Designing a nanobody against cathepsin K

The target is cathepsin K from Percomorphaceae, possibly a single domain of it: MPKQKQHCSYNAAAKTAECKGFEEIPEGNELALAAALSEVGPLSVAINAKGLQFQFYGQGIYYNPECNEDKLNHAMLLVGYGETPEGKKYWIVKNSHGVLWGQQGYIWIARDRENHCGIASDASYPLM

The starting nanobody, numbered sequentially like the target: EVQLVESGGGLVQAGGSLRLSCVASGIILENSVNAWYRQPPGNERDWVATILIEGAFYADSVKGRFTVSRDNAKNTLYLQMNSLEPEDTATYYCWDFDSGIWGQGTLVTVSS

This is the structural model for those sequences.
Amino acid sequence: MPKQKQHCSYNAAAKTAECKGFEEIPEGNELALAAALSEVGPLSVAINAKGLQFQFYGQGIYYNPECNEDKLNHAMLLVGYGETPEGKKYWIVKNSHGVLWGQQGYIWIARDRENHCGIASDASYPLM
Amino acid sequence: EVQLVESGGGLVQAGGSLRLSCVASGIILENSVNAWYRQPPGNERDWVATILIEGAFYADSVKGRFTVSRDNAKNTLYLQMNSLEPEDTATYYCWDFDSGIWGQGTLVTVSS
Repeated sequence: MPKQKQHCSYNAAAKTAECKGFEEIPEGNELALAAALSEVGPLSVAINAKGLQFQFYGQGIYYNPECNEDKLNHAMLLVGYGETPEGKKYWIVKNSHGVLWGQQGYIWIARDRENHCGIASDASYPLM
Repeated sequence: EVQLVESGGGLVQAGGSLRLSCVASGIILENSVNAWYRQPPGNERDWVATILIEGAFYADSVKGRFTVSRDNAKNTLYLQMNSLEPEDTATYYCWDFDSGIWGQGTLVTVSS
């Protein structure tokens, strides 16, 4: 995917930068992912969405020991991050599957857990 | 016919306030992700704020001064801008993730 020097514009079917002068997010670097999100807003990400745990995700922080950083097969929109009062960190990600899946279409994916499911492996700007 | 239409821009003195509106037709904002971006004259488009079903996120430059909100009954996204500074001068655009659509923009000019 070519780098984009400005915040990107795109179509709804696919979807586009590095903006404000940052390069591609270093593969797997969750600190860099959080910094990019805070600087340029929502990012397109891909994960390894393997197993029944993803299909039937309902609430809470998603952690699936069977997923990995390989075979990223599901694209979603990274929109934020958070931490529970107990200190558990998560990414806030929007799935395109409507409000009946997950937390009204959102999933909280474990953050700073060794690039869980490849969340920081292939981030890009949404096409704008 | 699907569109987002921004309004509420104008000329305001530094320290003042404005409220921008973005009315959606042909799509439903309620369960999508919506955002405001702005394009200062002669510059690239910058992210301003994002609203989720629950919660919102802001660029550092506007945090504490701007508030994004959504009225689902009116299918309208809002941006309340307080303590405006000349650096906030820009054309402001709303965006909807599910449809991928941008509004046409509304110009905000902040004079000193």

All structures and effects on binding described here are computed predictions, not measurements.

1. What does the swap I53G do in the binder's CDR2? The design ranks worse. I53 rests against the target's Q104 and Y106 and makes a backbone hydrogen bond to Y106, whereas the glycine variant cannot be placed reliably. Removing the side chain probably costs contact surface and loosens the loop.

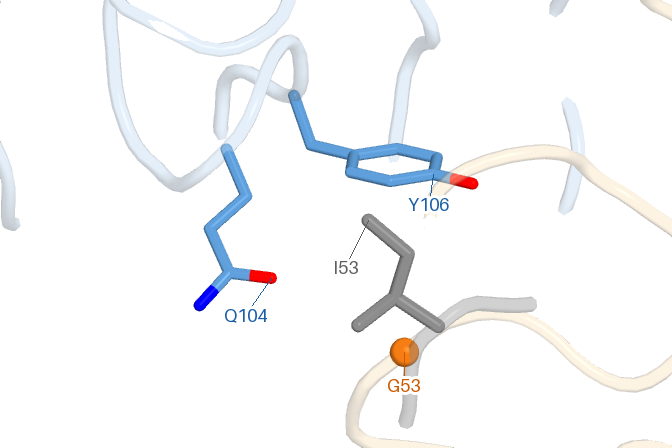
The binder's I53G swap beside target Q104 and Y106, with the old side chain gray, the new one orange and target residues blue. In every panel, a dashed line is a polar contact in that particular model; the description keeps to bonds found in a majority of the models.

2. How does I53P fare at the same spot? It also ranks worse, and its position on the target is uncertain. Proline restricts the backbone and lacks an amide hydrogen, and its ring may fail to cover the target's Q104 and Y106 as isoleucine does.

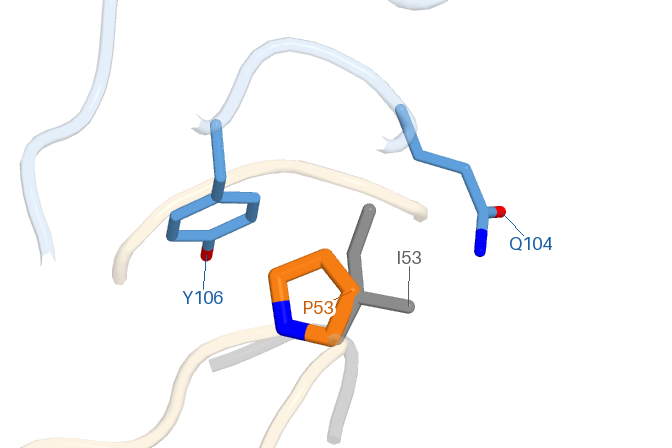
I53P laid onto the earlier design's pose, with target Q104 and Y106.

3. What comes of F57I, further along CDR2? This design is expected to be a weaker binder. F57 lies against G80 and I92 on the target's strands, and with isoleucine no dependable binding arrangement emerges. Glycine leaves the target's backbone exposed, a surface that may suit a flat ring better than a branched chain.

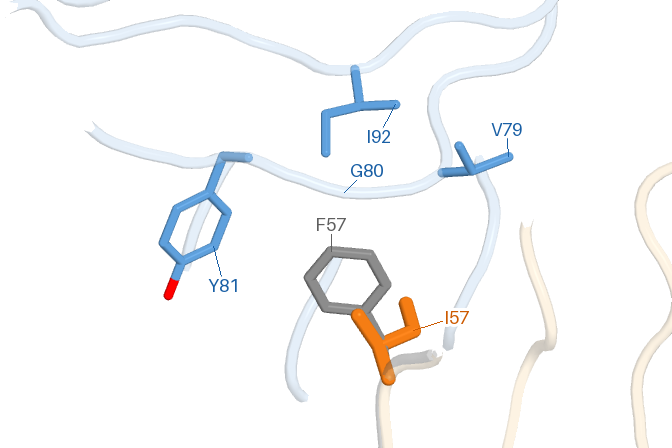
F57I laid onto the earlier design's pose, with target V79, G80, Y81 and I92.

4. What happens with V33K in CDR1? The swap is predicted to destabilize the complex greatly. V33 nestles among the target's L77, V79, K94 and Y106, while the lysine variant finds no convincing fit. A long, positive side chain is probably ill suited to a mostly nonpolar site that already has a lysine beside it.

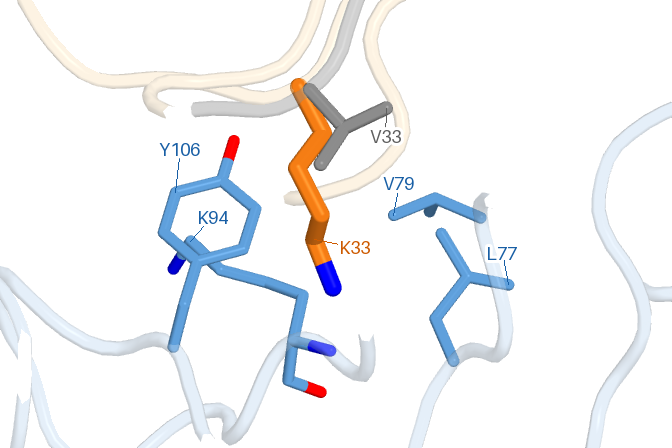
V33K laid onto the earlier design's pose, with target L77, V79, K94 and Y106.

5. How does F57N compare? It ranks about the same, so the starting design remains the running best. Asparagine trades the ring's contacts with target G80 and I92 for a hydrogen bond to the backbone of target V79. The binder shifts, losing its W47 contact with target S38, along with the L52 contact and I53 hydrogen bond to target Y106. The new bond may offset these losses.

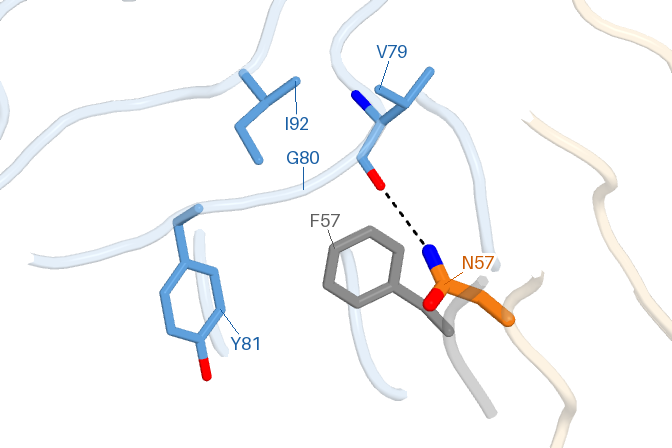
F57N with target V79, G80, Y81 and I92.

6. What do I53L and G55L in CDR2 do together with G100A in CDR3? The design ranks better and becomes the running best, carrying all three forward. L53 keeps the contacts with target Q104 and Y106, though without the backbone hydrogen bond. L55 grazes target I92 and W108, where glycine made no lasting contact, and position 100 stays clear of the target. Added nonpolar surface or stiffer loops could help, but no single swap can be credited.

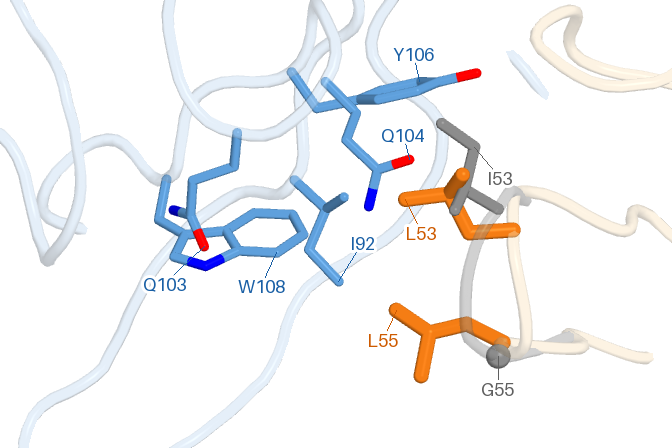
I53L and G55L with target I92, Q103, Q104, Y106 and W108.

7. Where does V33L leave the design? It ranks far worse, with no trustworthy placement on the target. Leucine is nonpolar like valine, but one carbon larger and branched further out. Since lysine also fares badly, the space among target L77, V79, K94 and Y106 seems to need a compact side chain.

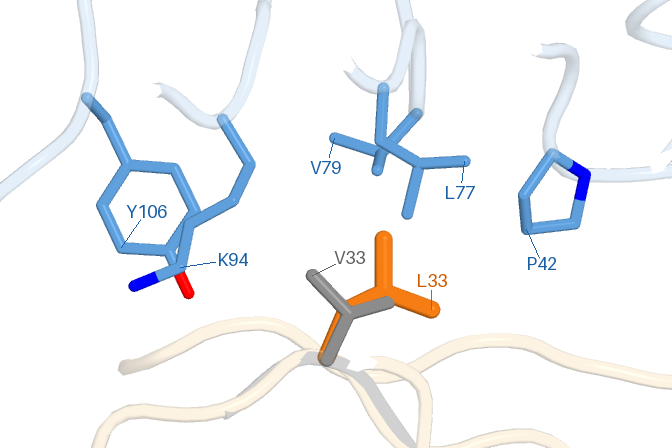
V33L laid onto the earlier design's pose, with target P42, L77, V79, K94 and Y106.

8. What is the effect of F57V? A weaker binder is expected. Valine gives up the ring's contacts with target G80 and I92 and only brushes target V79, although the binder's W47 gains target E39. Valine offers neither a broad face nor asparagine's hydrogen-bonding group, which may explain the decline.

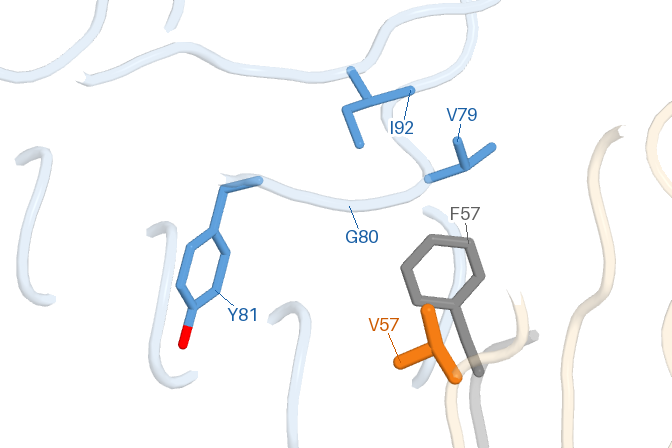
F57V with target V79, G80, Y81 and I92.

9. How does S32R in CDR1 turn out? It ranks worse. Serine makes only glancing contact with target Y106, and the arginine variant has no well-defined position. The large, charged side chain might crowd this spot or disturb the loop, but so faint a contact explains little.

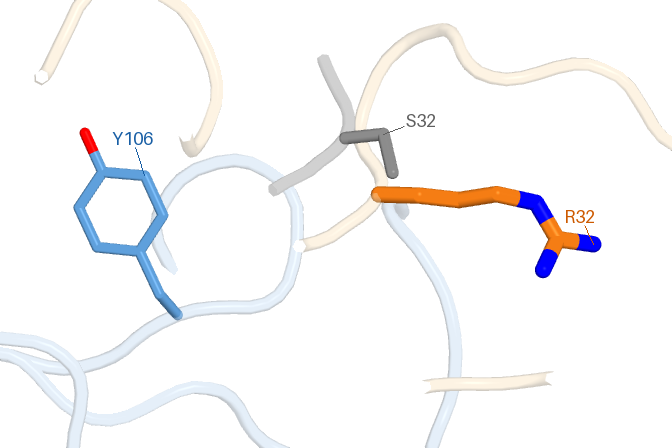
S32R with target Y106.

10. What follows from L52V in CDR2? The swap is predicted to destabilize the complex. Valine touches the same target residues as leucine, V79 and Y106, so the contacts do not account for the difference. Its branch close to the backbone may sit awkwardly here.

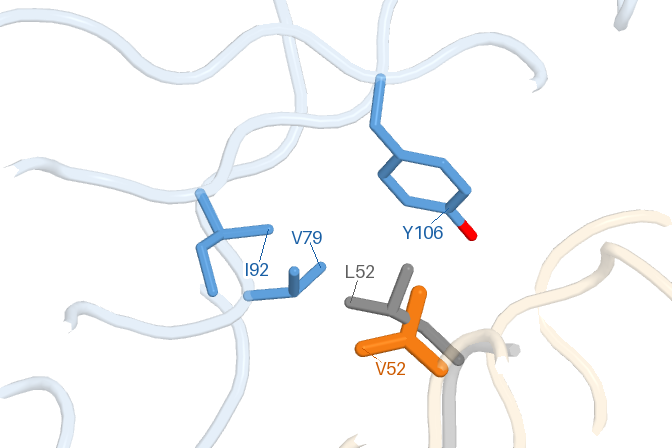
L52V with target V79, I92 and Y106.

11. And what about F57L? The design ranks far worse. The ring's contacts with target G80 and I92 give way to an unresolved binding arrangement. Isoleucine, valine and leucine all lose ground where asparagine holds level, suggesting that this strand prefers a flat group, whether ring or amide, to a branched hydrocarbon.

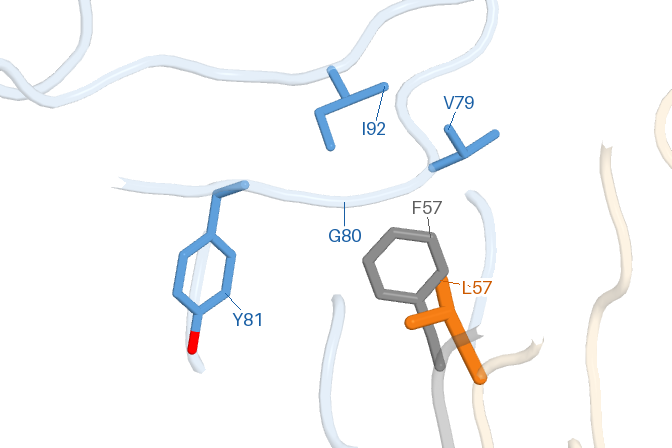
F57L with target V79, G80, Y81 and I92.

12. What does T50D do in CDR2? It is expected to make a much weaker binder. Threonine leans on P42 in a target loop, and the aspartate variant cannot be positioned with confidence. Burying a negative charge against proline's nonpolar ring would plausibly be costly, since the ring cannot replace the water that the charge loses.

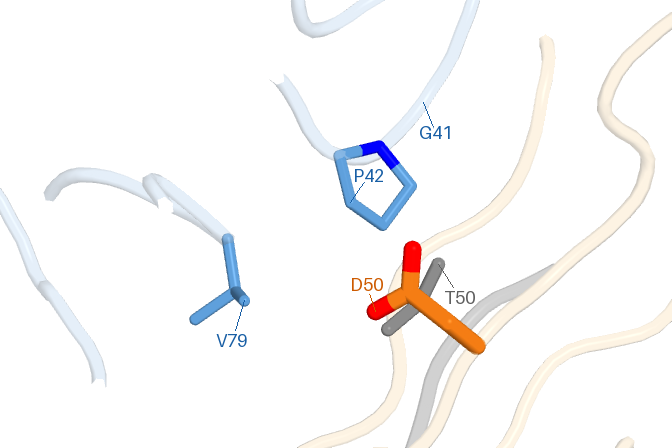
T50D with target G41, P42 and V79.

13. How does the design respond to S99A in CDR3? It ranks far better and takes over as the running best. Neither serine nor alanine makes lasting contact with the target, but the binder's F97 now reaches target P42 and P126. Meanwhile, the binder's N31, V33 and F57 let go of target V99, K94 and I92, respectively. The benefit appears indirect, perhaps through a CDR3 shape that seats F97 better.

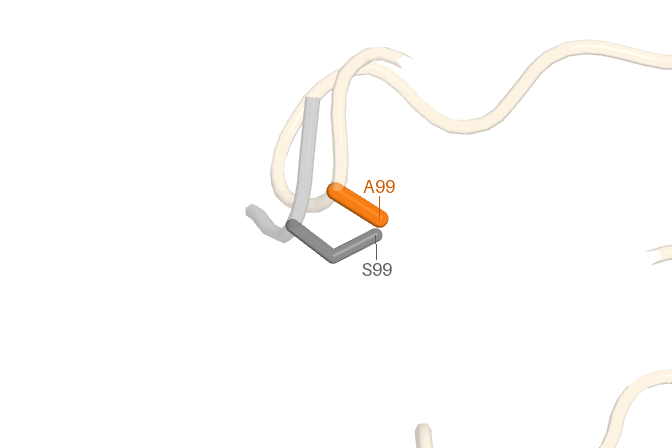
S99A, with no target residue close enough to be drawn.

14. What is the result of N34T in CDR1? The ranking is essentially unchanged, and the swap is not kept. Neither side chain engages the target steadily. The binder's N31, V33 and L55 pick up target V99, K94 and I92, respectively, while V33 loses target Y106, a reshuffling with no apparent net benefit.

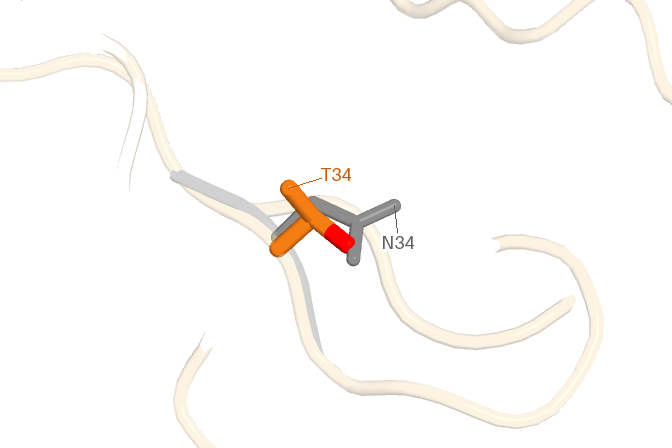
N34T, with no target residue close enough to be drawn.

15. What does L53P do to the running best? It is predicted to destabilize the complex greatly. Proline keeps target Y106 but loses Q104. Elsewhere, the binder's V33 gains target K94, while F97 slips off target P126. A shorter reach and a constrained backbone may together unsettle the fit beyond CDR2.

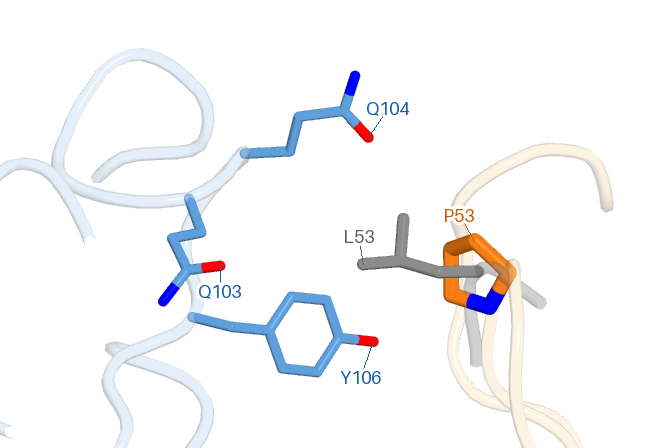
L53P with target Q103, Q104 and Y106.

16. How does L53F compare with leucine? The two rank about level, and leucine stays. Phenylalanine holds target Q104 but loses Y106, as does the binder's V33 for the latter. The binder's N31, V33 and L55 gain target V99, K94 and I92, respectively. Position 53 seems to accept several sizeable hydrophobic side chains that can reach Q104.

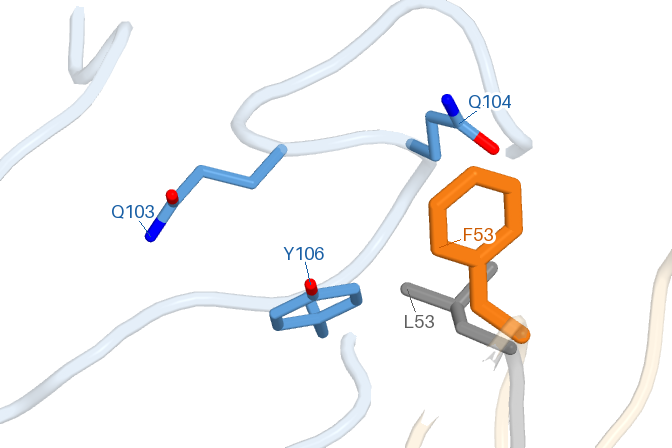
L53F with target Q103, Q104 and Y106.

17. What happens with L52A? The design is expected to be a stronger binder and becomes the running best. Alanine keeps target Y106 and releases V79. The binder's N31 gains a backbone hydrogen bond to target K94, V33 regains K94, and W47 meets target E39. A very small side chain may let the surfaces settle together. Valine, tried in an earlier design, brought no such benefit, so just trimming leucine may not suffice.

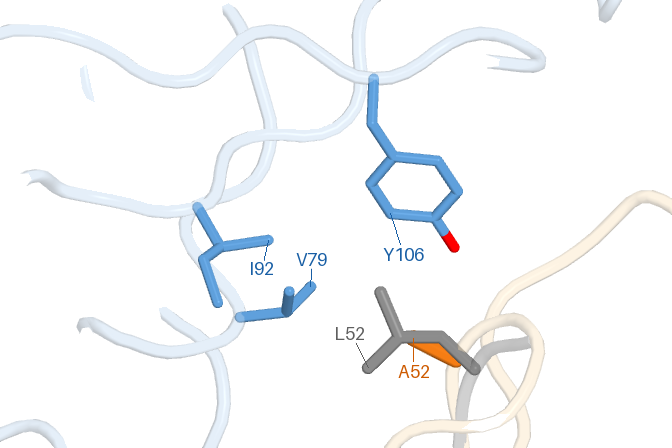
L52A with target V79, I92 and Y106.

18. What does L53P do with A52 beside it? The design ranks far worse. Proline again retains target Y106 and loses Q104. The binder's F97 gains target K94, but N31 loses its hydrogen bond to that lysine, and the framework's Y37 and W47 part from target M128 and E39. Proline's poor showing in different backgrounds suggests a mismatch with the position itself.

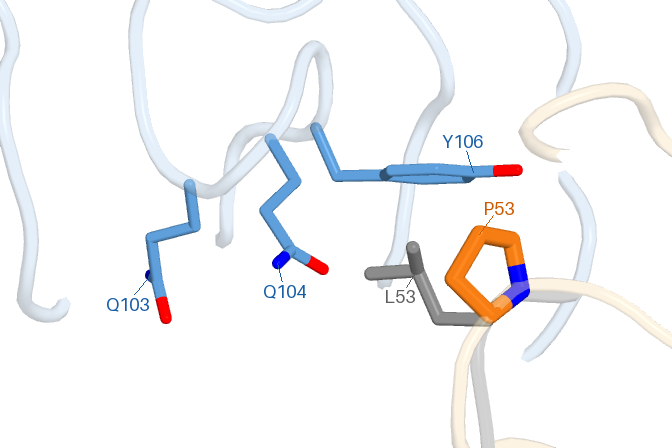
L53P in the A52 design, with target Q103, Q104 and Y106.

The overall best is design 17, which carries L52A, I53L, G55L, S99A and G100A and ranks far better than the start: EVQLVESGGGLVQAGGSLRLSCVASGIILENSVNAWYRQPPGNERDWVATIALELAFYADSVKGRFTVSRDNAKNTLYLQMNSLEPEDTATYYCWDFDAAIWGQGTLVTVSS

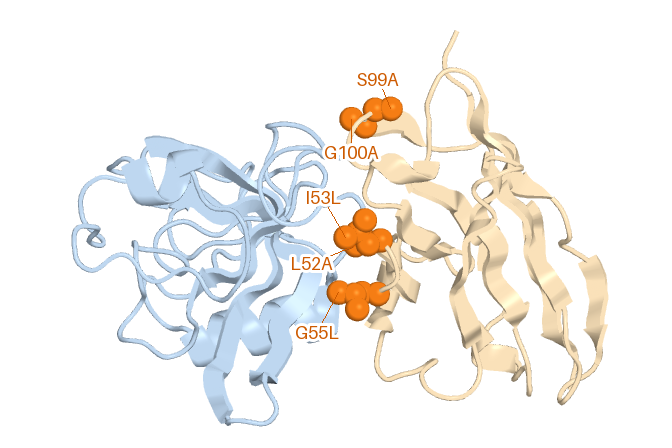
The whole final complex, with the target pale blue, the binder pale orange and side chains that differ from the start as orange spheres.

What does this target want from a binder? The predictions favor a closely fitted, mostly nonpolar surface across its strands and neighboring loops. In the confidently modelled final complex, the binder's V33 sits among target L77, V79 and K94, and T50 rests on target P42. The binder's F97 spans target P42, L77 and P126, while W47 covers target E39 through P42, and Y37, W95 and W102 surround target M128. Target K94 anchors the polar contacts, with a backbone hydrogen bond from the binder's N31 and a salt bridge from D98. Of these binder positions, only 33 and 50 were varied, and compact valine and uncharged threonine are favored there.

In the rest of CDR2, the predictions favor alanine at 52 against target Y106 and a sizeable hydrophobic residue at 53 that reaches target Q104. At 57 they favor a flat group along target V79 and G80, either phenylalanine or a hydrogen-bonding asparagine. The binder's L55 meets target I92, though its benefit, like that of A100, was never isolated. Alanine is strongly favored at binder position 99 even without touching the target.

The swaps predicted to weaken binding, and so best avoided, are arginine at binder position 32, lysine or leucine at 33, aspartate at 50, valine at 52, glycine or proline at 53, and branched aliphatic side chains at 57.